# Nanobody substitutions against a phage protein

The target was a phage protein: MNNTIENVKITKTFLGREDHGILTCYLTVEGYGFGVSIGGYCLDKYDEHKKKRVAFHKSFELIDRILEVAGANSWEELQGKYIRVKSNGFGGRVTKIGNLIKDDWLDFDTFFKEETDE

The starting nanobody, numbered sequentially along its chain, was: EVKLVESGGGLVQPGGSLRLSCAASGSTSPPPLMGWYRQTPGKQRDLVADIFSDGSTHYGDSVKGRFTISRDNTKNTVYLQMNSLKPEDTAVYYCYGTSDDQVIYWGQGTQVTVSS

Predicted complex (target, then binder):
Amino acid sequence: MNNTIENVKITKTFLGREDHGILTCYLTVEGYGFGVSIGGYCLDKYDEHKKKRVAFHKSFELIDRILEVAGANSWEELQGKYIRVKSNGFGGRVTKIGNLIKDDWLDFDTFFKEETDE
Amino acid sequence: EVKLVESGGGLVQPGGSLRLSCAASGSTSPPPLMGWYRQTPGKQRDLVADIFSDGSTHYGDSVKGRFTISRDNTKNTVYLQMNSLKPEDTAVYYCYGTSDDQVIYWGQGTQVTVSS
Repeated sequence: MNNTIENVKITKTFLGREDHGILTCYLTVEGYGFGVSIGGYCLDKYDEHKKKRVAFHKSFELIDRILEVAGANSWEELQGKYIRVKSNGFGGRVTKIGNLIKDDWLDFDTFFKEETDE
Repeated sequence: EVKLVESGGGLVQPGGSLRLSCAASGSTSPPPLMGWYRQTPGKQRDLVADIFSDGSTHYGDSVKGRFTISRDNTKNTVYLQMNSLKPEDTAVYYCYGTSDDQVIYWGQGTQVTVSS
């Protein structure tokens, strides 16, 4: 199945809590003739002993990788940066974001699978 | 500032070949990424192909197997060899390149027309 690569500009970002208090991040990007939001990933997890949501170390790794891929030094600097995006061929969901300097990709599907081994 | 100068566009018959060139000037190092988009009036522009300075390449699905991208880092030039051209390949082809601070630069565009 064919993957589509596009170079896009980050136009909006979110890092914070959504409804129900879940820590979440997403990027809104625009290409030539389209726009899409990437993310909505849950950045915390429920701790059954504490009966509340707690921090999760993979969330810092995800944020760090997003900053690295975008060439940004802070979350607030992401807006206005260019990145590459790659969607799977089954409906156009963005699965990867990439760097414009070197062929370096963050694969969201693989990233979260690695979470289960740690 | 980086300037991109495209050449090689024109009129060609179906099944023919054409070679586009794009030279980057105003930079002391090769642009990290160079490539082409194309646009047909009334349609979204398509990524055709691009190539990093280390030789890593990506192709759009509609051109894979027919188009070949290459670059000469000593001349800061990228080439697009277009074989087995179809009427659907008719478009304005825009060269682009990136800078070390991740800004995208665009050329003026060159028309490729595939017609009998």

All structures and binding outcomes here were predicted by computation, and none was measured.

## Round 1

Binder glutamine 102, which lay in CDR3 against target Ile101, was changed to asparagine. The variant was predicted to be a weaker binder than the starting template. Asn102 kept that contact and hydrogen bonded to the target backbone at Ala70 and Tyr82, but two framework contacts disappeared. The shorter side chain may have shifted the binder's seating.

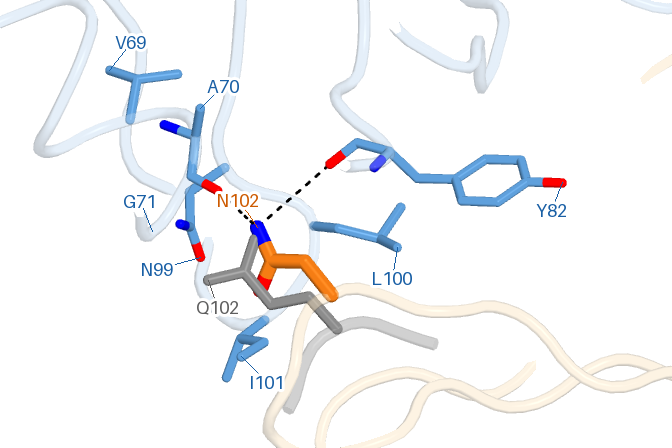
Glutamine 102 to asparagine, with the old side chain gray, the new one orange, and target residues including Ala70, Tyr82 and Ile101 blue. These views use one predicted model apiece and draw its polar contacts as dashes; the text follows the consensus of the predictions, so the two can differ.

## Round 2

Histidine 58 to phenylalanine in CDR2 was paired with serine 99 to glutamate in CDR3. His58 had touched target Ile5 and hydrogen bonded to Asp103, while Ser99 grazed Ile101. The pair appeared to impair predicted binding severely. No reliable complex emerged, perhaps because phenylalanine could not bond to Asp103 or because the added charge fitted poorly.

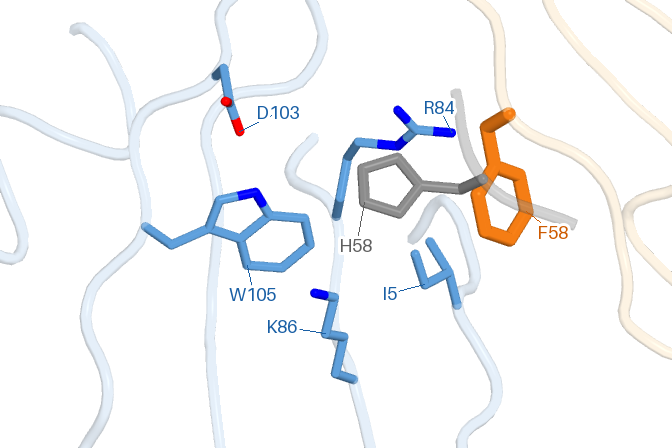
Histidine 58 to phenylalanine, near target Ile5 and Asp103.

## Round 3

Leucine 33 to tyrosine altered a CDR1 residue resting against target Arg84 and Leu100. The prediction: a much worse binder. The variant could not be placed with confidence, and the larger, more polar ring may have crowded this spot.

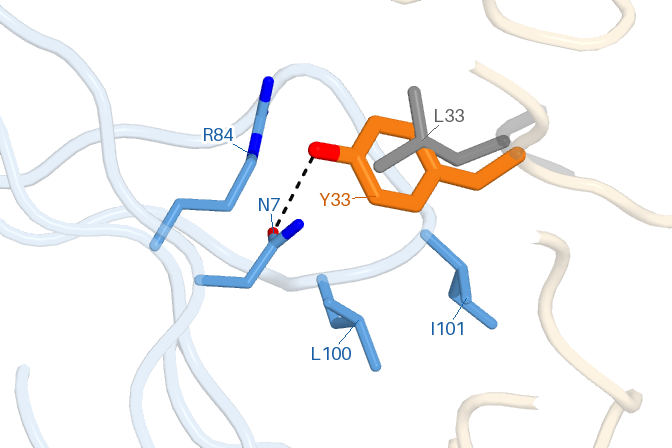
Leucine 33 to tyrosine, near target Arg84 and Leu100.

## Round 4

Serine 56 to asparagine in CDR2 accompanied glutamine 102 to arginine. The old residues had touched target Asp103 and Ile101, respectively. Afterward, the binder showed a predicted gain in affinity and became the template. Asn56 added a hydrogen bond to Asp103, and Arg102 lay across target Ala70, Gly71 and Ile101 while bonding to Asn99. Binder Thr98 lost its hold on target Leu100. Longer polar side chains plausibly reached more partners, though neither substitution was tested alone.

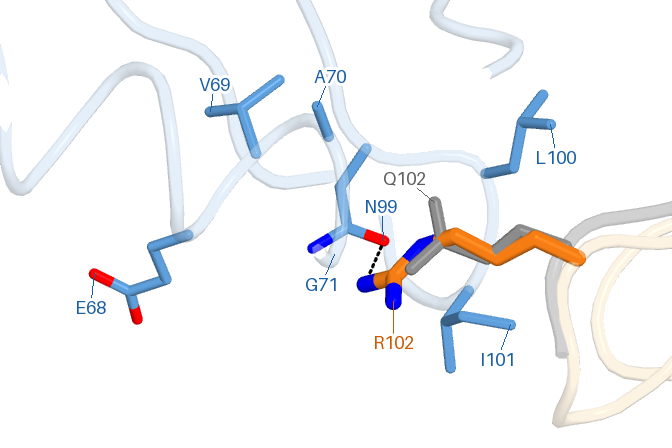
Glutamine 102 to arginine, near target Ala70, Gly71, Asn99 and Ile101.

## Round 5

Histidine 58, which contacted target Ile5 and hydrogen bonded to Asp103, was changed to tyrosine. Versus the template, this was probably the stronger binder in the models, and it was carried forward. Tyr58 leaned on Ile5 and bonded to its backbone. Binder Thr98 regained target Leu100, while binder Tyr37 and Arg102 each lost a hydrogen bond. A ring with a polar tip seemed to suit this partly hydrophobic, partly polar patch.

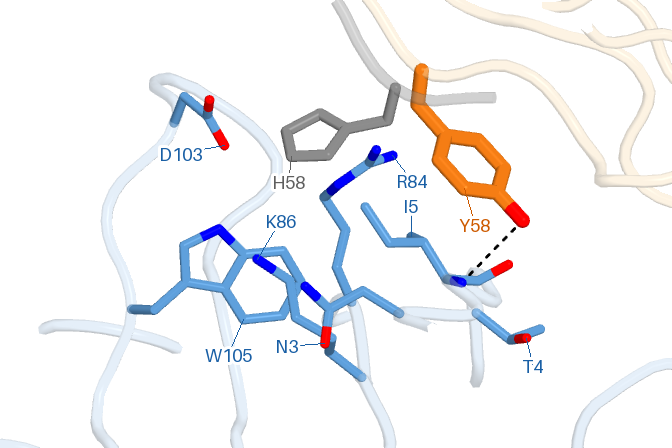
Histidine 58 to tyrosine, near target Ile5, Asp103 and Trp105.

## Round 6

The substitutions were proline 32 to leucine in CDR1, with phenylalanine 52 to tryptophan, asparagine 56 to tyrosine and tyrosine 58 to valine in CDR2. On the target, Pro32 had met Ile101, Phe52 had covered Arg84 and Ile101 through Asp103, and Asn56 and Tyr58 had bonded to Asp103 and Ile5. The variant was modelled as a far weaker binder than the template. It found no dependable placement, possibly because so much of CDR2 changed shape.

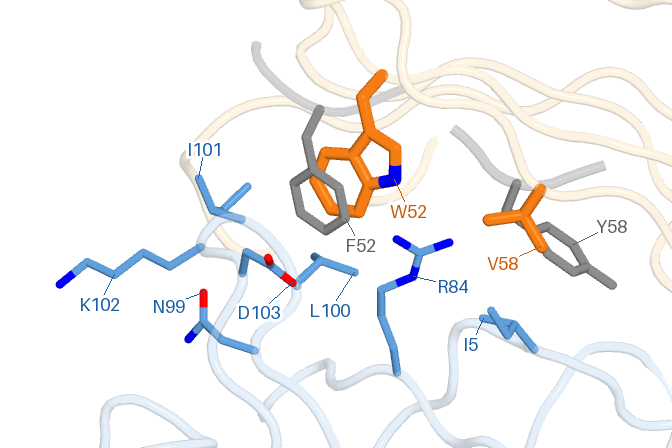
Phenylalanine 52 to tryptophan and tyrosine 58 to valine, near target Ile5, Arg84 and Asp103.

## Round 7

Proline 32 to serine joined three CDR3 substitutions: tyrosine 96 to glutamine, threonine 98 to valine and arginine 102 to lysine. Pro32 and Arg102 had shared target Ile101, while Tyr96 and Thr98 had bonded to target Asn7 and Leu100. Together they appeared to impair computed binding greatly. The bound arrangement was uncertain, and no single cause could be identified.

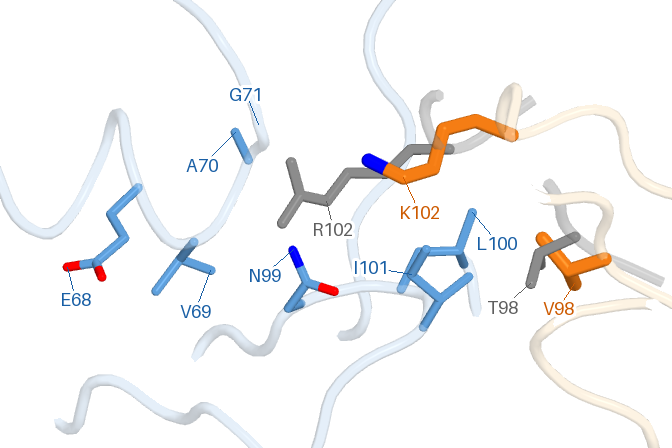
Arginine 102 to lysine and threonine 98 to valine, near target Ala70, Leu100 and Ile101.

## Round 8

Threonine 98 to valine was tried alone. Thr98 had rested on target Leu100 and hydrogen bonded to its backbone. The computed result: a much worse binder. No trustworthy complex formed. Valine is similar in size but lacks the hydroxyl, which suggested that this template depended on that group.

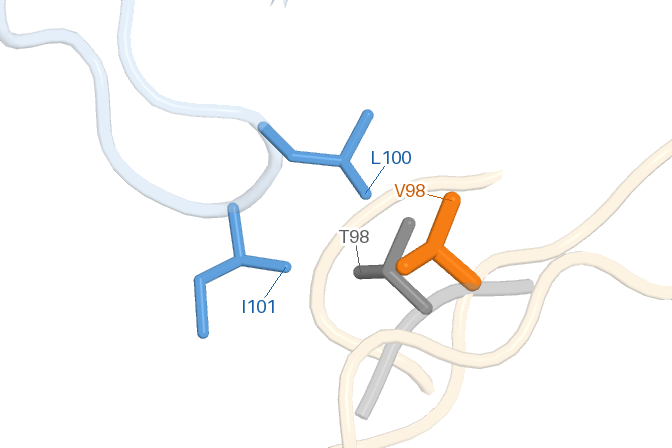
Threonine 98 to valine, near target Leu100 and Ile101.

## Round 9

This round combined phenylalanine 52 to tryptophan, tyrosine 58 to arginine, tyrosine 96 to tryptophan and arginine 102 to leucine. Their target partners had included Arg84, Ile5, Asn7 and Ile101, respectively. The binder was expected to show a large loss in affinity. Its placement was unresolved, and either bulkier rings or lost hydrogen bonds could have contributed.

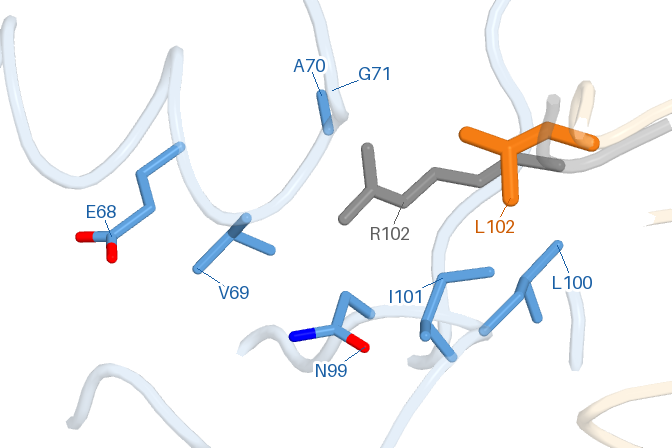
Arginine 102 to leucine, overlaid on the template's pose near target Ala70, Gly71 and Ile101.

## Round 10

Phenylalanine 52 to aspartate came with threonine 98 to tyrosine. Between them, the old residues had covered target Arg84 and the loop from Leu100 to Asp103. Versus the template, the variant was predicted to be much the weaker binder. No convincing complex was obtained. Aspartate removed a broad nonpolar face, and tyrosine may have been too large beside Leu100.

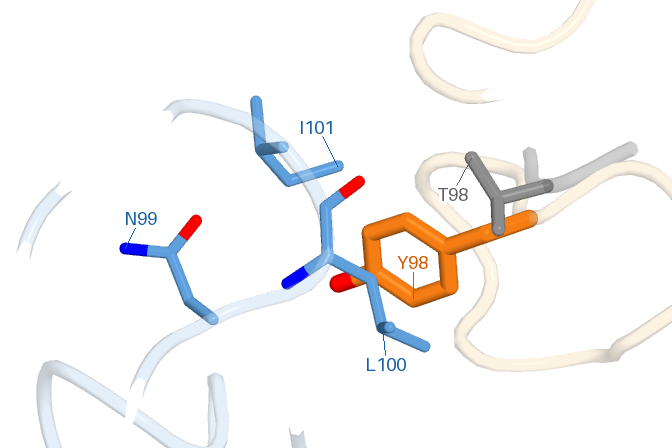
Threonine 98 to tyrosine, overlaid on the template's pose near target Leu100 and Ile101.

## Round 11

Aspartate 50 to threonine in CDR2 was combined with phenylalanine 52 to leucine, serine 99 to leucine and arginine 102 to tryptophan. Asp50 had formed a salt bridge with target Arg84, and the others had bordered Ile101. The variant was computed to be a far weaker binder. Its contacts could not be assigned, but losing the charge pair was one plausible cause.

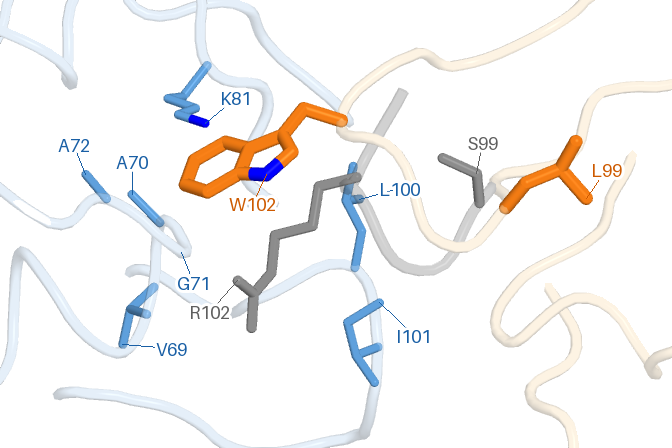
Arginine 102 to tryptophan and serine 99 to leucine, overlaid on the template's pose near target Gly71 and Ile101.

## Round 12

Threonine 98 to valine was paired with valine 103 to threonine, also in CDR3. Thr98 had held target Leu100, whereas Val103 had no consistent partner. The pair appeared to impair modelled binding sharply. As in round 8, the complex was uncertain, so Thr103 apparently did not compensate for the change at 98.

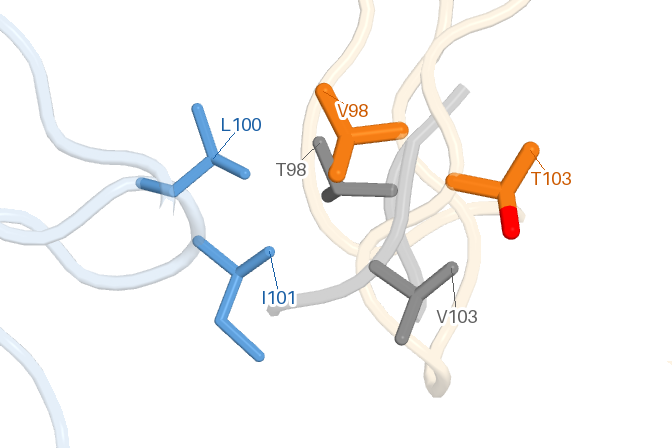
Threonine 98 to valine and valine 103 to threonine, with target Leu100 and Ile101.

## Round 13

Threonine 57 to alanine changed a CDR2 residue with no lasting target contact. The prediction: a worse binder. Ala57 made none either, but binder Thr98 lost its hydrogen bond and packing with target Leu100. The effect was presumably indirect, perhaps through loop positioning.

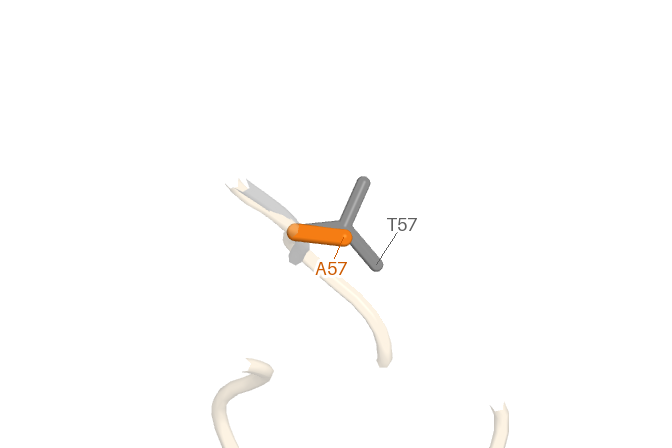
Threonine 57 to alanine, with no target residue close enough to draw.

## Round 14

Valine 103, which did not regularly touch the target, was changed to threonine alone. The binder showed roughly the same predicted affinity as the template, which was retained. Thr103 brushed target Tyr82, and binder Arg102 gained a hydrogen bond to the backbone of target Ala70. These additions apparently brought little net benefit.

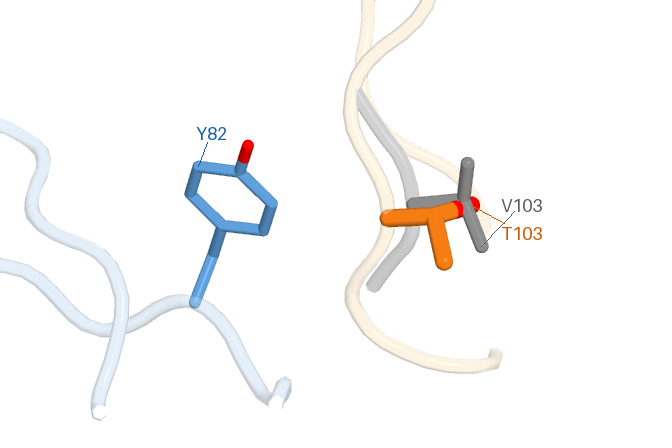
Valine 103 to threonine, near target Tyr82.

## Round 15

Serine 53 to valine altered another CDR2 residue without a stable target partner. By prediction, the variant was about as good a binder as the template, and it was not adopted. Val53 also stayed clear of the target, which probably explained the tolerance.

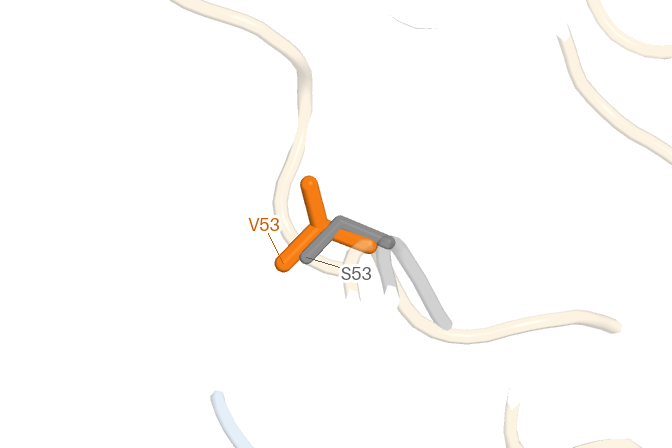
Serine 53 to valine, with no target residue close enough to draw.

## Round 16

The substitutions were aspartate 50 to methionine, phenylalanine 52 to proline, tyrosine 96 to arginine and isoleucine 104 to methionine. Asp50 and Phe52 had shared target Arg84, Tyr96 had bonded to Asn7, and CDR3's Ile104 had lain against target Tyr82 and Leu100. Afterward, the binder showed a steep loss in computed affinity. No credible placement remained, possibly because a salt bridge and an aromatic surface vanished together.

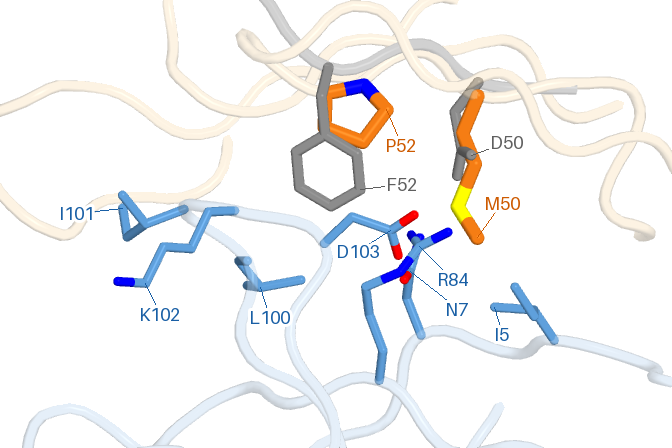
Phenylalanine 52 to proline and aspartate 50 to methionine, overlaid on the template's pose near target Arg84 and Ile101.

## Round 17

Proline 31 to leucine in CDR1 joined threonine 57 to alanine, threonine 98 to valine and valine 103 to threonine. Only Thr98 had consistently touched the target, at Leu100. Versus the template, the variant was predicted to be the stronger binder, and all four substitutions were carried forward.

Val98 still rested on Leu100 without the hydrogen bond, and the other three stayed off the target. Binder Leu47, Asp50 and Tyr58 gained hydrogen bonds to target Asn3, Asn7 and Asp103, respectively, while a few contacts lapsed, including Tyr58's bond to target Ile5. Alone, Ala57 and Val98 had each been harmful and Thr103 neutral. Replacing the rigid proline may have let the binder settle differently, but that substitution was never isolated.

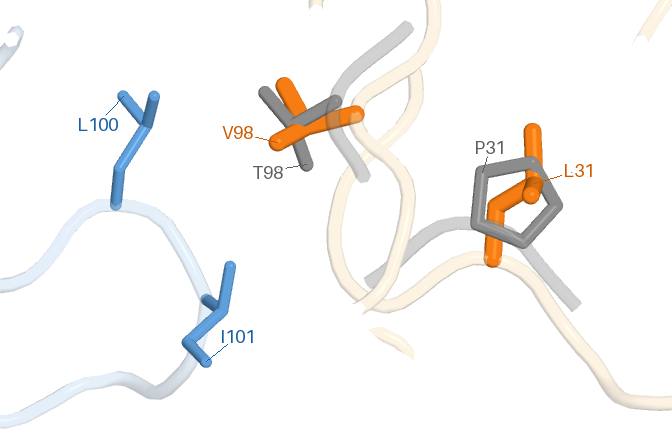
Threonine 98 to valine and proline 31 to leucine, with target Leu100 and Ile101.

## Round 18

Arginine 102 was changed to leucine. In the new template, Arg102 had touched target Gly71 and Ile101 and hydrogen bonded to Asn99 and the Val69 backbone. The variant was predicted to be a far weaker binder. Leu102 kept only the Ile101 contact, suggesting that nonpolar packing could not replace arginine's reach and hydrogen bonding.

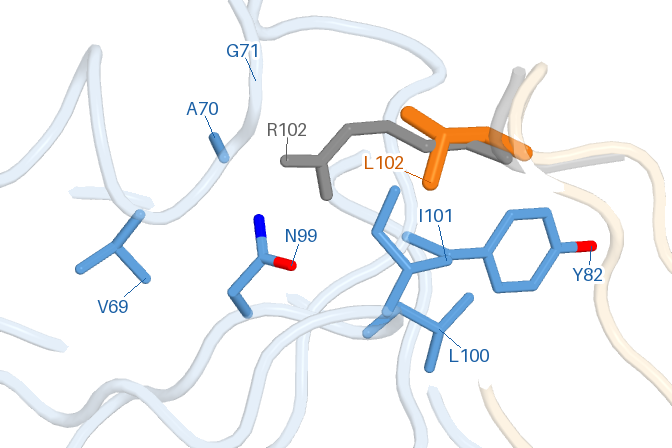
Arginine 102 to leucine, near target Val69, Gly71, Asn99 and Ile101.

## Round 19

Proline 32 to alanine accompanied tyrosine 96 to proline, aspartate 100 to glycine and arginine 102 to tyrosine. Pro32 had touched target Ile101, which CDR3's Asp100 only skimmed. Tyr96 had bonded to target Asn7, and Arg102 to Val69 and Asn99. The set appeared to impair predicted binding heavily. Ala32 and Gly100 kept similar contacts, and Tyr102 covered target Gly71 and Asn99 through Ile101, still bonding to Asn99. However, Pro96 lost Asn7, and binder Leu47 and Asp61 released target Asn3. Loosening along the target's N-terminal segment may have outweighed the new packing.

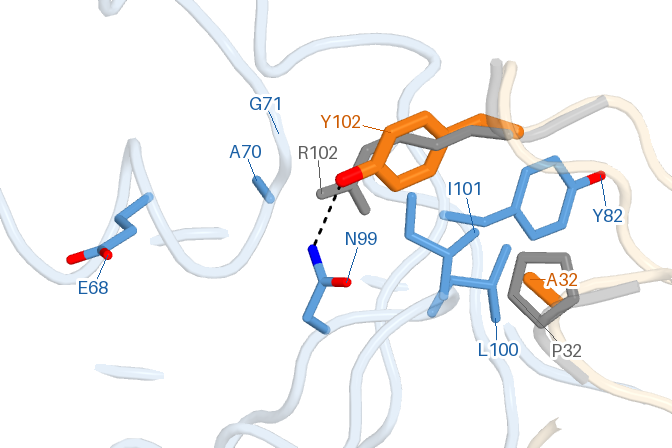
Arginine 102 to tyrosine and proline 32 to alanine, near target Gly71, Asn99 and Ile101.

## The resulting design

The round 17 design was the best overall, with predicted binding far better than at the start. It carried Leu31, Asn56, Ala57, Tyr58, Val98, Arg102 and Thr103, and its interface was modelled with confidence.

Its sequence was: EVKLVESGGGLVQPGGSLRLSCAASGSTSPLPLMGWYRQTPGKQRDLVADIFSDGNAYYGDSVKGRFTISRDNTKNTVYLQMNSLKPEDTAVYYCYGVSDDRTIYWGQGTQVTVSS

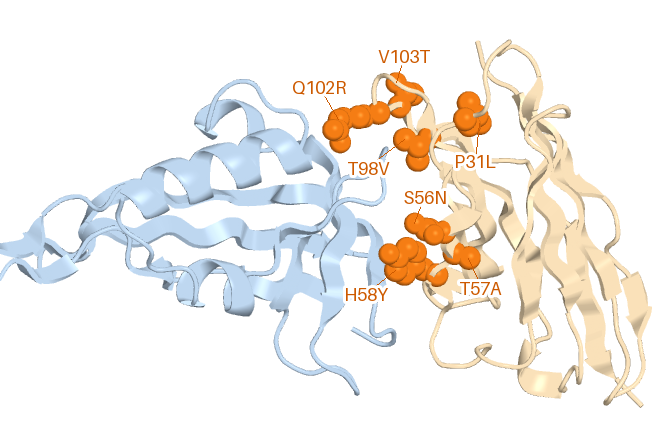
The whole final complex, with the target pale blue, the binder pale orange and side chains that differ from the start as orange spheres.

## What the target wanted

The predictions favored nonpolar packing around the target's Leu100 and Ile101, supplied by binder Pro32, Leu33, Phe52, Val98 and Ile104. At binder position 102 they favored a long hydrogen bond donor, with arginine reaching target Val69 and Asn99. At 58 they favored a ring with a polar tip, as tyrosine ultimately touched target Ile5 and bonded to Asp103 and Trp105.

The preferred design also kept an acid at 50 opposite target Arg84, and hydrogen bonding side chains at 56 and 96 for target Asp103 and Asn7. Its framework took part too: Tyr37, Gln44, Arg45 and Trp106 gathered around target Tyr32, while Leu47 and Asp61 held the target's N-terminal segment.

The predictions argued against tyrosine at 33 and against asparagine or leucine at 102. Every variant replacing Asp50, Phe52 or Tyr96 also fared much worse, although always with other substitutions present. Ala57 and Val98 were favored only in the company of Leu31 and Thr103, so the models supported keeping those four as a set.